# Mutating a nanobody against an anti-sigma factor antagonist

The target is an anti-sigma factor antagonist from an Acidimicrobiia bacterium: MYRTDTIQLSEYEAFTVAVLKGEIDVANAVAIETKLSYAVPNTASGLIIDLSGVPFMDSSGLRLLFEVDARLRRHQQDLRLVLRKDSNLLRTLDLVHMQDVVPLFDDIASAAAADVLPADV

The starting binder is this nanobody, numbered sequentially along the chain: EVQLLESGGGLVQPGGSLRLSCAASGRTSDDILFAWFRQAPGKERELVSEIYDDGHAWYADSVKGRFTISRDNSKNTLYLQMNSLKPEDTAVYYCNALDTSGLGPVEYWGQGTLVTVSS

The predicted pose of the binder on its target:
């Protein structure tokens, strides 16, 4: 059973940062999406989701990431992901070509510092 | 597939009000997100307001406090109440539906309704 406190929200530079812990699947994906949808103020450049504490996600988790990206793009805001180099999730994300849509970074600082403007190109 | 039909546009003086309507028809699902966009002459189309699955609303900073998005589920109709209108609000307003039920989101657009705010 996943608890709602597995999502830690903070701010870093111009981004809202969401640190997720635990598995993401059909049991919690809608609740996570809802909380993330309310978390990003209009003034932010976007959302950084830190997946370093997420050992697994299923198709519900992948749909969540695509949905969040689509909504942020409509607001002229970025979605950026943080993931360790050795994460099992890298293979999962590569299978659905997530890296073609959403940039991946090694840590929050590099994710926030990157000069990426997906809405312009 | 979804069809969207806007109405309620027109000419109004600054400080006035208008209510836009968007009737949705065709195949609809619980995973459809409704929004209003607008496009002023010579400018890019911009998101004005969006209503989420749970009824929570989002507003662009330029309209927050003046515009209200709502929906009537019994009529399958989306509304935009526009108060305290300014000349800068002059634009063609478009109803938009984003269907997120599949792995690839699909957008549907209405034809647009013109709002002119002029003294």
């Amino acid at each position: 059973m996943y608890r709602t406190d597995t999502i830690q929200l903070s701010e870093y530079e111009a981004f809202t940062v969401a640190v997720l812990k635990g598995e993401i699947d059909v049991a919690n994906a809608v609740a996570i999406e809802t909380k993330l949808s309310y978390a990003v103020p209009n003034t932010a450049s976007g959302l950084i989701i830190d997946l370093s504490g997420v050992p697994f996600m299923d198709s519900s988790g992948l749909r969540l990431l695509f949905e969040v990206d689509a909504r942020l793009r409509r607001h002229q805001q970025d979605l950026r992901l943080v993931l360790r180099k050795d994460s099992n999730l890298l293979r999962t994300l590569d299978l659905v070509h997530m890296q073609d849509v959403v940039p991946l970074f090694d840590d929050i600082a590099s994710a926030a510092a990157a000069d990426v403007l997906p809405a312009d190109v | 597939e979804v069809q969207l039909l806007e109405s309620g546009g027109g000419l109004v003086q600054p400080g006035g009000s208008l209510r836009l309507s968007c009737a949705a028809s065709g195949r609809t699902s619980d995973d459809i997100l409704f929004a209003w966009f607008r496009q002023a002459p010579g400018k890019e189309r911009e998101l004005v307001s969006e209503i989420y699955d749970d009824g929570h609303a989002w507003y662009a900073d330029s309209v927050k406090g003046r515009f209200t998005i709502s929906r009537d589920n019994s009529k399958n109709t989306l509304y935009l109440q526009m108060n305290s209108l300014k000349p800068e609000d002059t634009a063609v307003y478009y109803c938009n539906a984003l269907d997120t039920s599949g792995l690839g989101p699909v957008e549907y657009w209405g034809q647009g309704t013109l709002v002119t705010v002029s003294s």

Every structure and outcome here is a computational prediction, and none is a laboratory measurement.

1. Q: In the binder, CDR2 Tyr59 grazes target Asn42, and CDR3 Leu103 rests against target Arg63. What are the mutations tyrosine 59 to tryptophan and leucine 103 to glutamate likely to do to binding?

A: Likely diminish it. The mutant cannot be placed reliably on the target. Glutamate might pair with arginine, but it gives up leucine's nonpolar surface, while tryptophan adds bulk. Either could be responsible. The starting design remains the baseline.

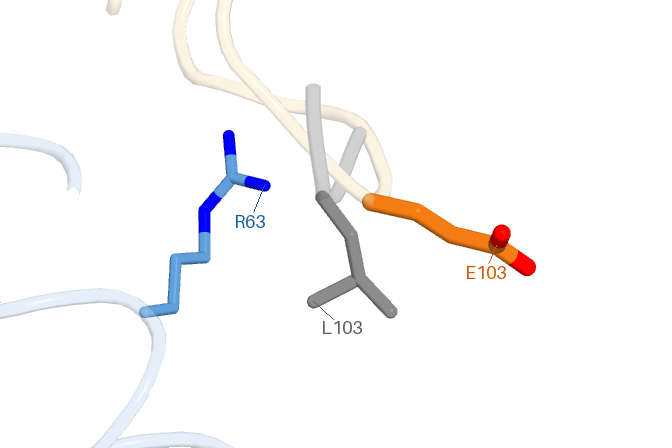
Leucine 103 to glutamate beside target Arg63, with the old side chain gray, the new one orange and the target's residues blue. Each close-up shows one of several predicted models, with close polar atoms joined by dashes; the text counts only contacts that most of the models share.

2. Q: Binder His56 in CDR2 lies against target Tyr38, and Ser101 in CDR3 just reaches target Arg63. Do histidine 56 to tryptophan and serine 101 to glutamate leave binding intact?

A: No, they are predicted to impair it, and the baseline stays. No dependable arrangement of the complex emerges. The larger ring may fit poorly beside Tyr38, but this pair cannot separate the two effects.

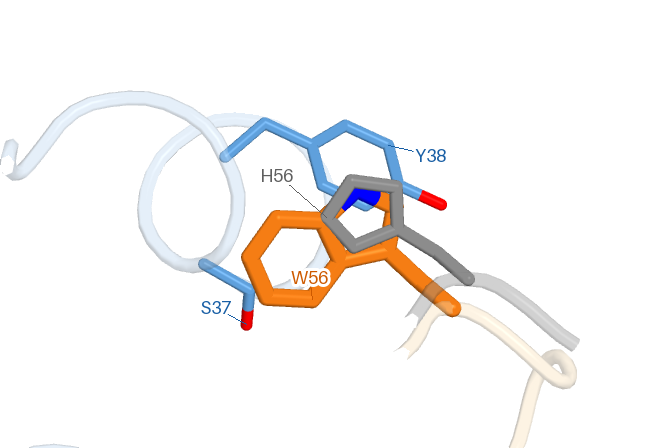
Histidine 56 to tryptophan, with target Ser37 and Tyr38.

3. Q: Binder Asp54 in CDR2 hydrogen-bonds to target Tyr38. Evaluate the effect of aspartate 54 to asparagine on affinity.

A: Predicted affinity decreases, so Asp54 stays. The binder's position becomes uncertain. Asparagine is similar in size and can also hydrogen-bond, so the lost negative charge may matter, though the contacts do not establish why.

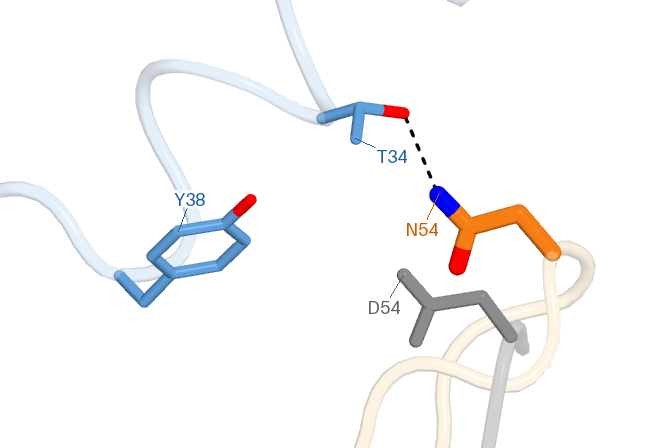
Aspartate 54 to asparagine, with target Thr34 and Tyr38.

4. Q: Binder Leu33 in CDR1 leans on target Arg71. Is complex formation favored or disfavored by leucine 33 to aspartate?

A: Favored, in the prediction, and this mutant becomes the baseline. Asp33 forms a salt bridge with Arg71. Pairing with the arginine's charge apparently outweighs both the lost nonpolar contact and the closeness of the target's negative Glu67.

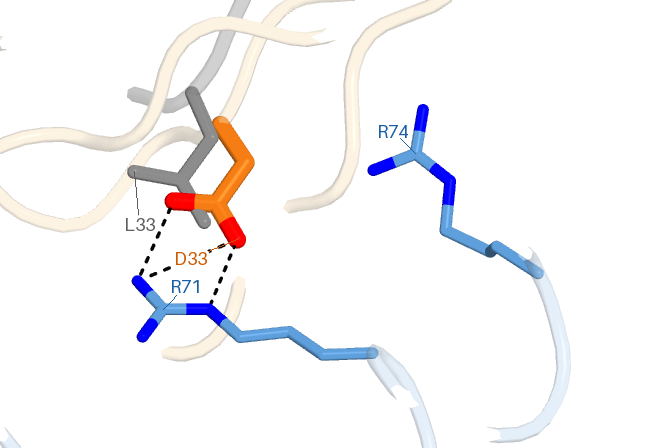
Leucine 33 to aspartate, with target Arg71 and Arg74.

5. Q: Binder Glu107 in CDR3 makes only glancing contact with target Arg74. I only have budget for mutants that improve binding. Does glutamate 107 to histidine qualify?

A: It doesn't; predicted binding goes down sharply, and Glu107 stays. The complex has no trustworthy geometry. So slight a contact hardly explains the loss, but a negative charge may attract this arginine-rich surface even from a distance.

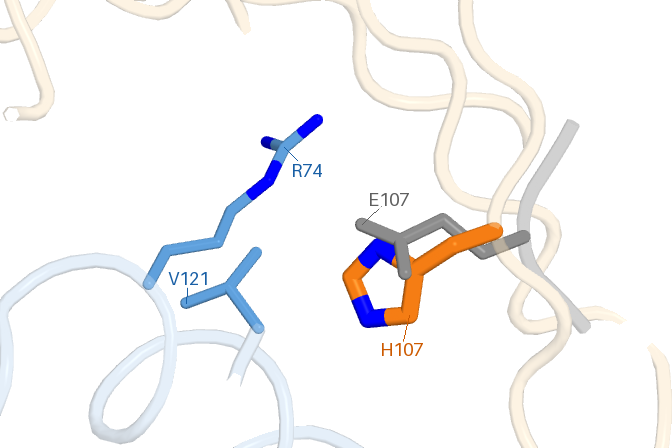
Glutamate 107 to histidine, with target Arg74 and Val121.

6. Q: Binder Tyr59 in CDR2 only brushes target Asn42. What is tyrosine 59 to phenylalanine likely to do to binding?

A: Likely almost nothing, so the baseline stays. Phe59 keeps the same faint contact, suggesting that the tyrosine's hydroxyl contributes little at this edge of the interface.

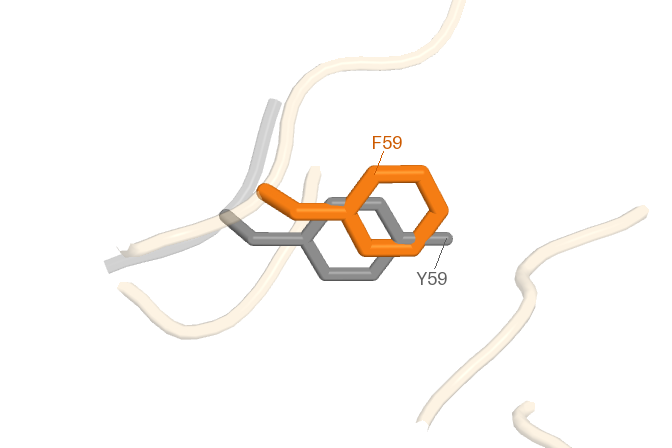
Tyrosine 59 to phenylalanine, with no target residue near enough to be drawn.

7. Q: In the binder's CDR2, Tyr52 sits against target Ser37 and Arg71, while Ala57 has no consistent target contact. Do tyrosine 52 to leucine and alanine 57 to isoleucine leave binding intact?

A: Yes, and they are predicted to improve it; both join the baseline. Leu52 keeps the Arg71 contact but loses Ser37, and Ile57 still has no regular partner. The contacts do not explain the gain, and neither mutation can be credited alone.

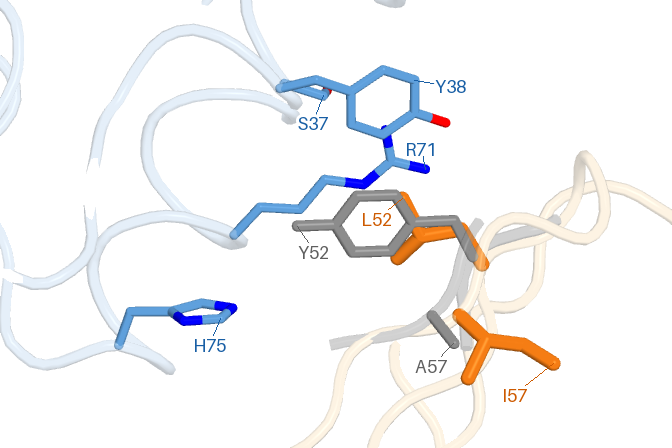
Tyrosine 52 to leucine and alanine 57 to isoleucine, with target Ser37, Tyr38, Arg71 and His75.

8. Q: Binder Trp58 in CDR2 hydrogen-bonds to target Asn42 and rests against His75; Pro105 in CDR3 meets target Phe66 and Ala70. Evaluate the effect of tryptophan 58 to phenylalanine and proline 105 to leucine on affinity.

A: Predicted affinity decreases greatly, and neither is kept. The binder finds no convincing placement. Phenylalanine lacks tryptophan's hydrogen-bonding ring nitrogen, and leucine lacks proline's backbone constraint, so either change could unsettle the interface.

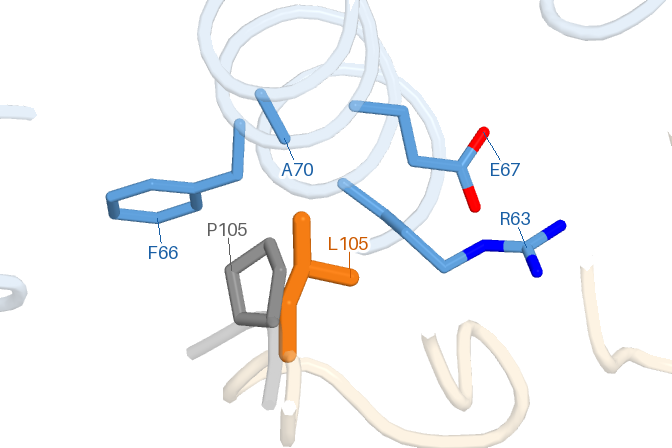
Proline 105 to leucine, with target Arg63, Phe66, Glu67 and Ala70.

9. Q: Binder Ser101 in CDR3 skims target Arg63. Is complex formation favored or disfavored by serine 101 to glutamate on its own?

A: Neither; predicted formation is about the same, and Ser101 stays. Glu101 remains at the fringe of Arg63 without forming a salt bridge. This points toward Trp56 as the problem in mutant 2, although the baseline has since changed.

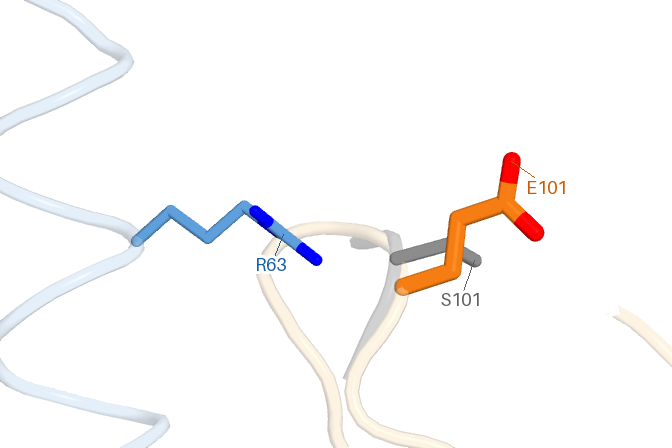
Serine 101 to glutamate, with target Arg63.

10. Q: Binder His56 in CDR2 lies against target Tyr38. On a budget reserved for better binders, does histidine 56 to arginine qualify?

A: It qualifies; predicted binding goes up, and Arg56 joins the baseline. It keeps the Tyr38 contact, forms a salt bridge with target Glu33 and hydrogen-bonds to target Ser37. Its long, flexible side chain probably reaches partners that a ring cannot. The gain comes despite nearby positive target Arg71 and the loss of hydrogen bonds from binder Asp54 to Tyr38 and binder Thr100 to target Glu67.

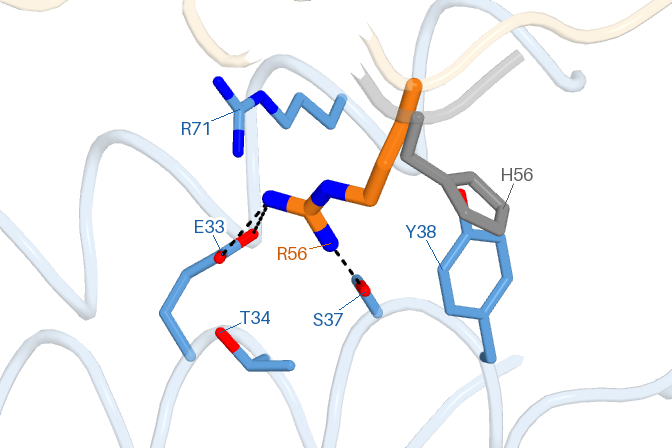
Histidine 56 to arginine, with target Glu33, Thr34, Ser37, Tyr38 and Arg71.

11. Q: Binder Gly104 in CDR3 has no lasting contact with the target. What is glycine 104 to valine likely to do to binding?

A: Likely enhance it, and Val104 is carried forward. The new side chain settles against target Phe66, and neighboring binder Leu103 now reaches target Val96. The gain plausibly comes from covering more of this hydrophobic patch.

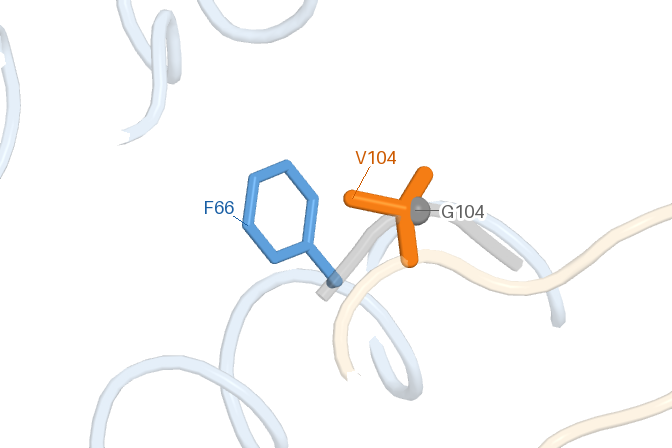
Glycine 104 to valine, with target Phe66.

12. Q: In the binder's CDR3, Leu98 contacts target Ala70 and Arg74, while Thr100 touches target Glu67 and makes a backbone hydrogen bond to Arg63. Do leucine 98 to tryptophan and threonine 100 to isoleucine leave binding intact?

A: No, they are predicted to impair it, and the baseline stays. Trp98 keeps only Ala70, and Ile100 only Glu67. Binder Asn96 loses its hydrogen bond to Arg74, and binder Asp31 its salt bridge to Arg63. Binder Leu47 and Glu50 gain close contact with Arg74, hinting that the bulky tryptophan displaces this arginine.

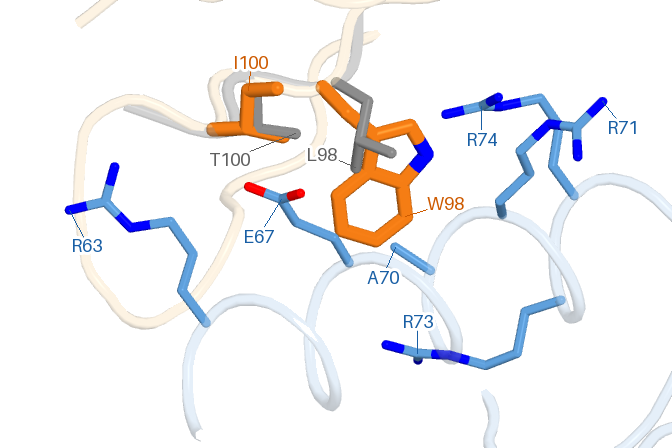
Leucine 98 to tryptophan and threonine 100 to isoleucine, with target Arg63, Glu67, Ala70, Arg71, Arg73 and Arg74.

13. Q: Binder Asp53 in CDR2 forms a salt bridge with target Arg71, and Thr100 in CDR3 meets target Arg63 and Glu67. Evaluate the effect of aspartate 53 to glutamate and threonine 100 to isoleucine on affinity.

A: Predicted affinity increases, and both enter the baseline. Glu53 keeps the salt bridge, though close to the like-charged Glu67. Ile100 rests against Glu67, while Arg63 again loses its bonds to binder positions 100 and 31. The contacts neither explain the gain nor assign it to one mutation. Still, Ile100 is tolerated here, making Trp98 the likelier problem in mutant 12.

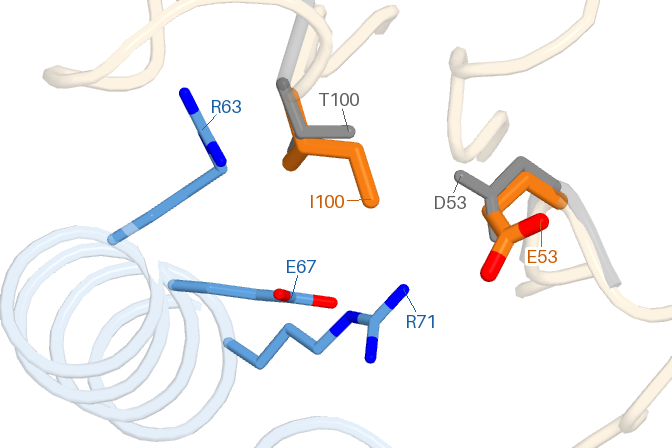
Aspartate 53 to glutamate and threonine 100 to isoleucine, with target Arg63, Glu67 and Arg71.

14. Q: Binder Asn96 in CDR3 hydrogen-bonds to target Arg74. Is complex formation favored or disfavored by asparagine 96 to isoleucine?

A: Strongly disfavored, by prediction, so Asn96 stays. Ile96 makes no stable target contact. Binder Asp33 and Glu53 lose their salt bridges to target Arg71, which pairs with binder Glu50 instead, and binder Leu47 meets Arg74. Asparagine's polar tip seems to hold Arg74 in place and so keep the surrounding charges aligned.

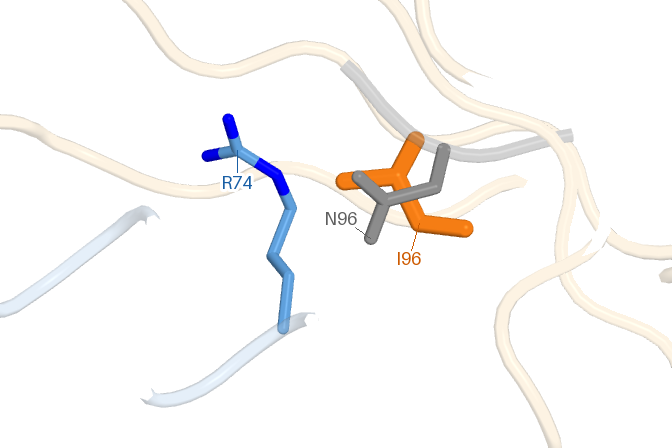
Asparagine 96 to isoleucine, with target Arg74.

15. Q: Binder Leu98 in CDR3 nestles against target Ala70 and Arg74. If I can pay only for improved binding, does leucine 98 to isoleucine qualify?

A: It doesn't; predicted binding is essentially flat, and Leu98 stays. Ile98 keeps both partners. Arg74 gains a backbone hydrogen bond with binder Asp33 and contact with binder Ala35, while binder Trp58 loses some contact with target Asn42. A similarly sized aliphatic side chain apparently serves equally well.

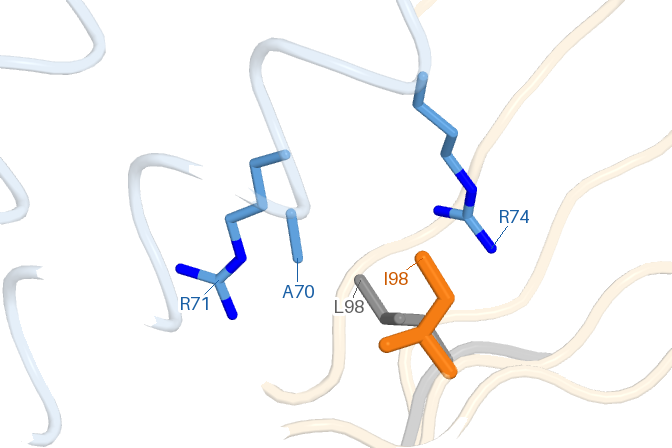
Leucine 98 to isoleucine, with target Ala70, Arg71 and Arg74.

16. Q: Binder Glu50 in CDR2 forms a salt bridge with target Arg74, and both touches and hydrogen-bonds to target His75. What is glutamate 50 to histidine likely to do to binding?

A: Likely diminish it, so Glu50 stays. His50 still lies against His75, but both polar bonds disappear. A mostly neutral ring is probably a poor substitute for a carboxylate serving these two partners.

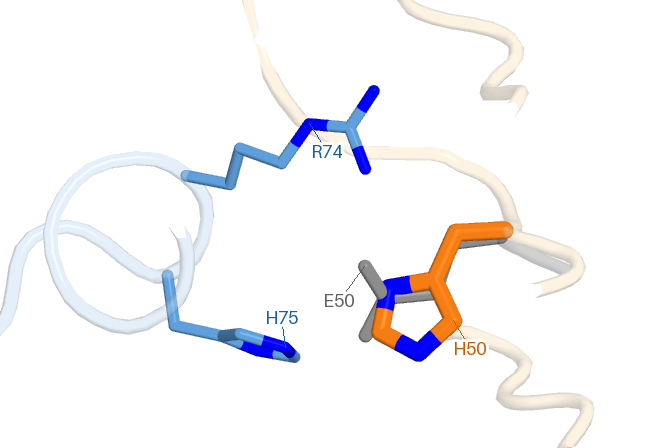
Glutamate 50 to histidine, with target Arg74 and His75.

17. Q: Binder Glu53 in CDR2 pairs with target Arg71 while sitting near target Glu67. Does glutamate 53 to tyrosine leave binding intact?

A: Yes, predicted binding is essentially untouched, and the baseline stays. Tyr53 only grazes Arg71. Relief from the repulsion with Glu67 may offset the lost salt bridge, so this position need not be acidic.

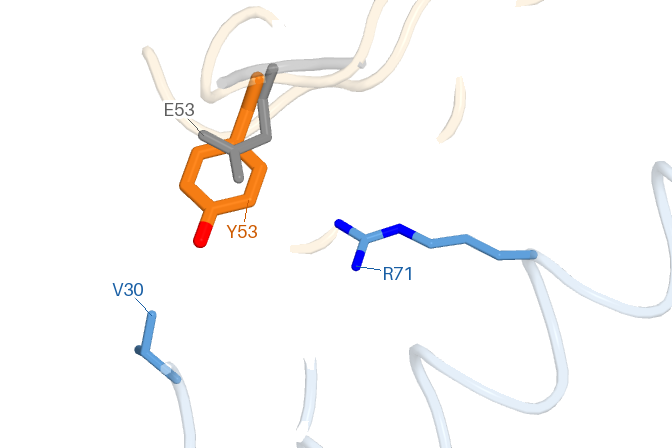
Glutamate 53 to tyrosine, with target Val30 and Arg71.

18. Q: Binder Gly102 in CDR3 makes a backbone hydrogen bond to target Arg63. Evaluate the effect of glycine 102 to alanine on affinity.

A: There is no discernible effect on predicted affinity, and Gly102 stays. Ala102 keeps the bond, presumably because it needs no side chain. Binder Ser101 adds its own backbone bond to Arg63 without clear benefit.

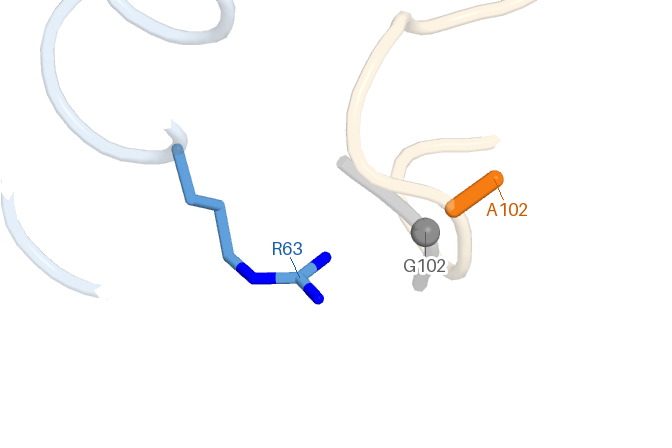
Glycine 102 to alanine, with target Arg63.

19. Q: In the binder's CDR3, Leu98 touches target Ala70 and Arg74, and Pro105 touches target Phe66 and Ala70. Is complex formation favored or disfavored by leucine 98 to methionine and proline 105 to isoleucine?

A: Disfavored, as modelled, and neither is kept. Met98 retains its partners and adds target Arg71, but Ile105 and binder Val104 both lose Phe66, and binder Phe37 loses Arg74. Proline may shape the loop against Phe66. That would also fit mutant 8, although neither mutant tests position 105 alone.

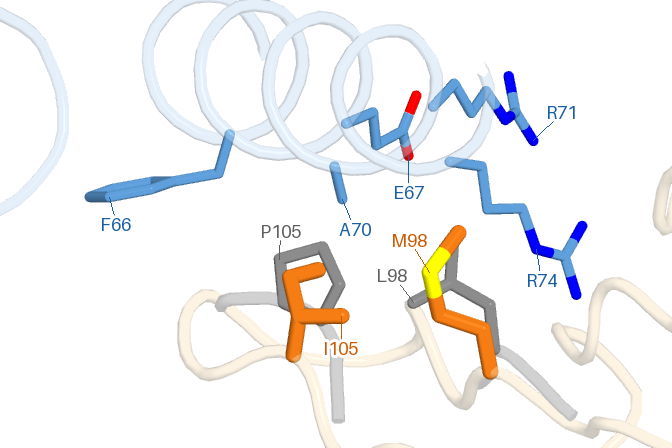
Leucine 98 to methionine and proline 105 to isoleucine, with target Phe66, Glu67, Ala70, Arg71 and Arg74.

The best design overall is mutant 13, which has a confidently modelled interface and is predicted to bind far better than the start. It carries Asp33, Leu52, Glu53, Arg56, Ile57, Ile100 and Val104: EVQLLESGGGLVQPGGSLRLSCAASGRTSDDIDFAWFRQAPGKERELVSEILEDGRIWYADSVKGRFTISRDNSKNTLYLQMNSLKPEDTAVYYCNALDISGLVPVEYWGQGTLVTVSS

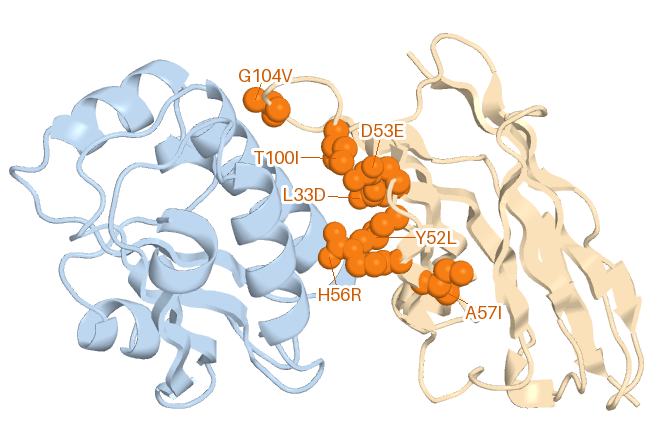
The whole final complex, with the target pale blue, the binder pale orange and the side chains that differ from the start as orange spheres.

The predictions favor a binder that meets the target's helical Arg71, Arg74 and His75 with acidic and polar side chains. Binder Asp33 pairs with Arg71, Glu50 engages Arg74 and His75, and Asn96 hydrogen-bonds to Arg74. Target Glu33 and Ser37 suit the opposite treatment, a long, positive arginine at binder position 56. Binder Trp58 spans target Asn42 and His75.

Around target Phe66 and Ala70, the predictions favor nonpolar side chains of moderate size: leucine or isoleucine at binder position 98, then Leu103, Val104 and Pro105. Binder positions 53, 59, 101 and 102 tolerate some change.

They disfavor removing the charge from binder Glu50, Asp54 or especially Glu107, and making position 96 hydrophobic. Tryptophan at 56 or 98 and replacement of Trp58, Leu103 or Pro105 also look risky, though that evidence comes only from paired mutations.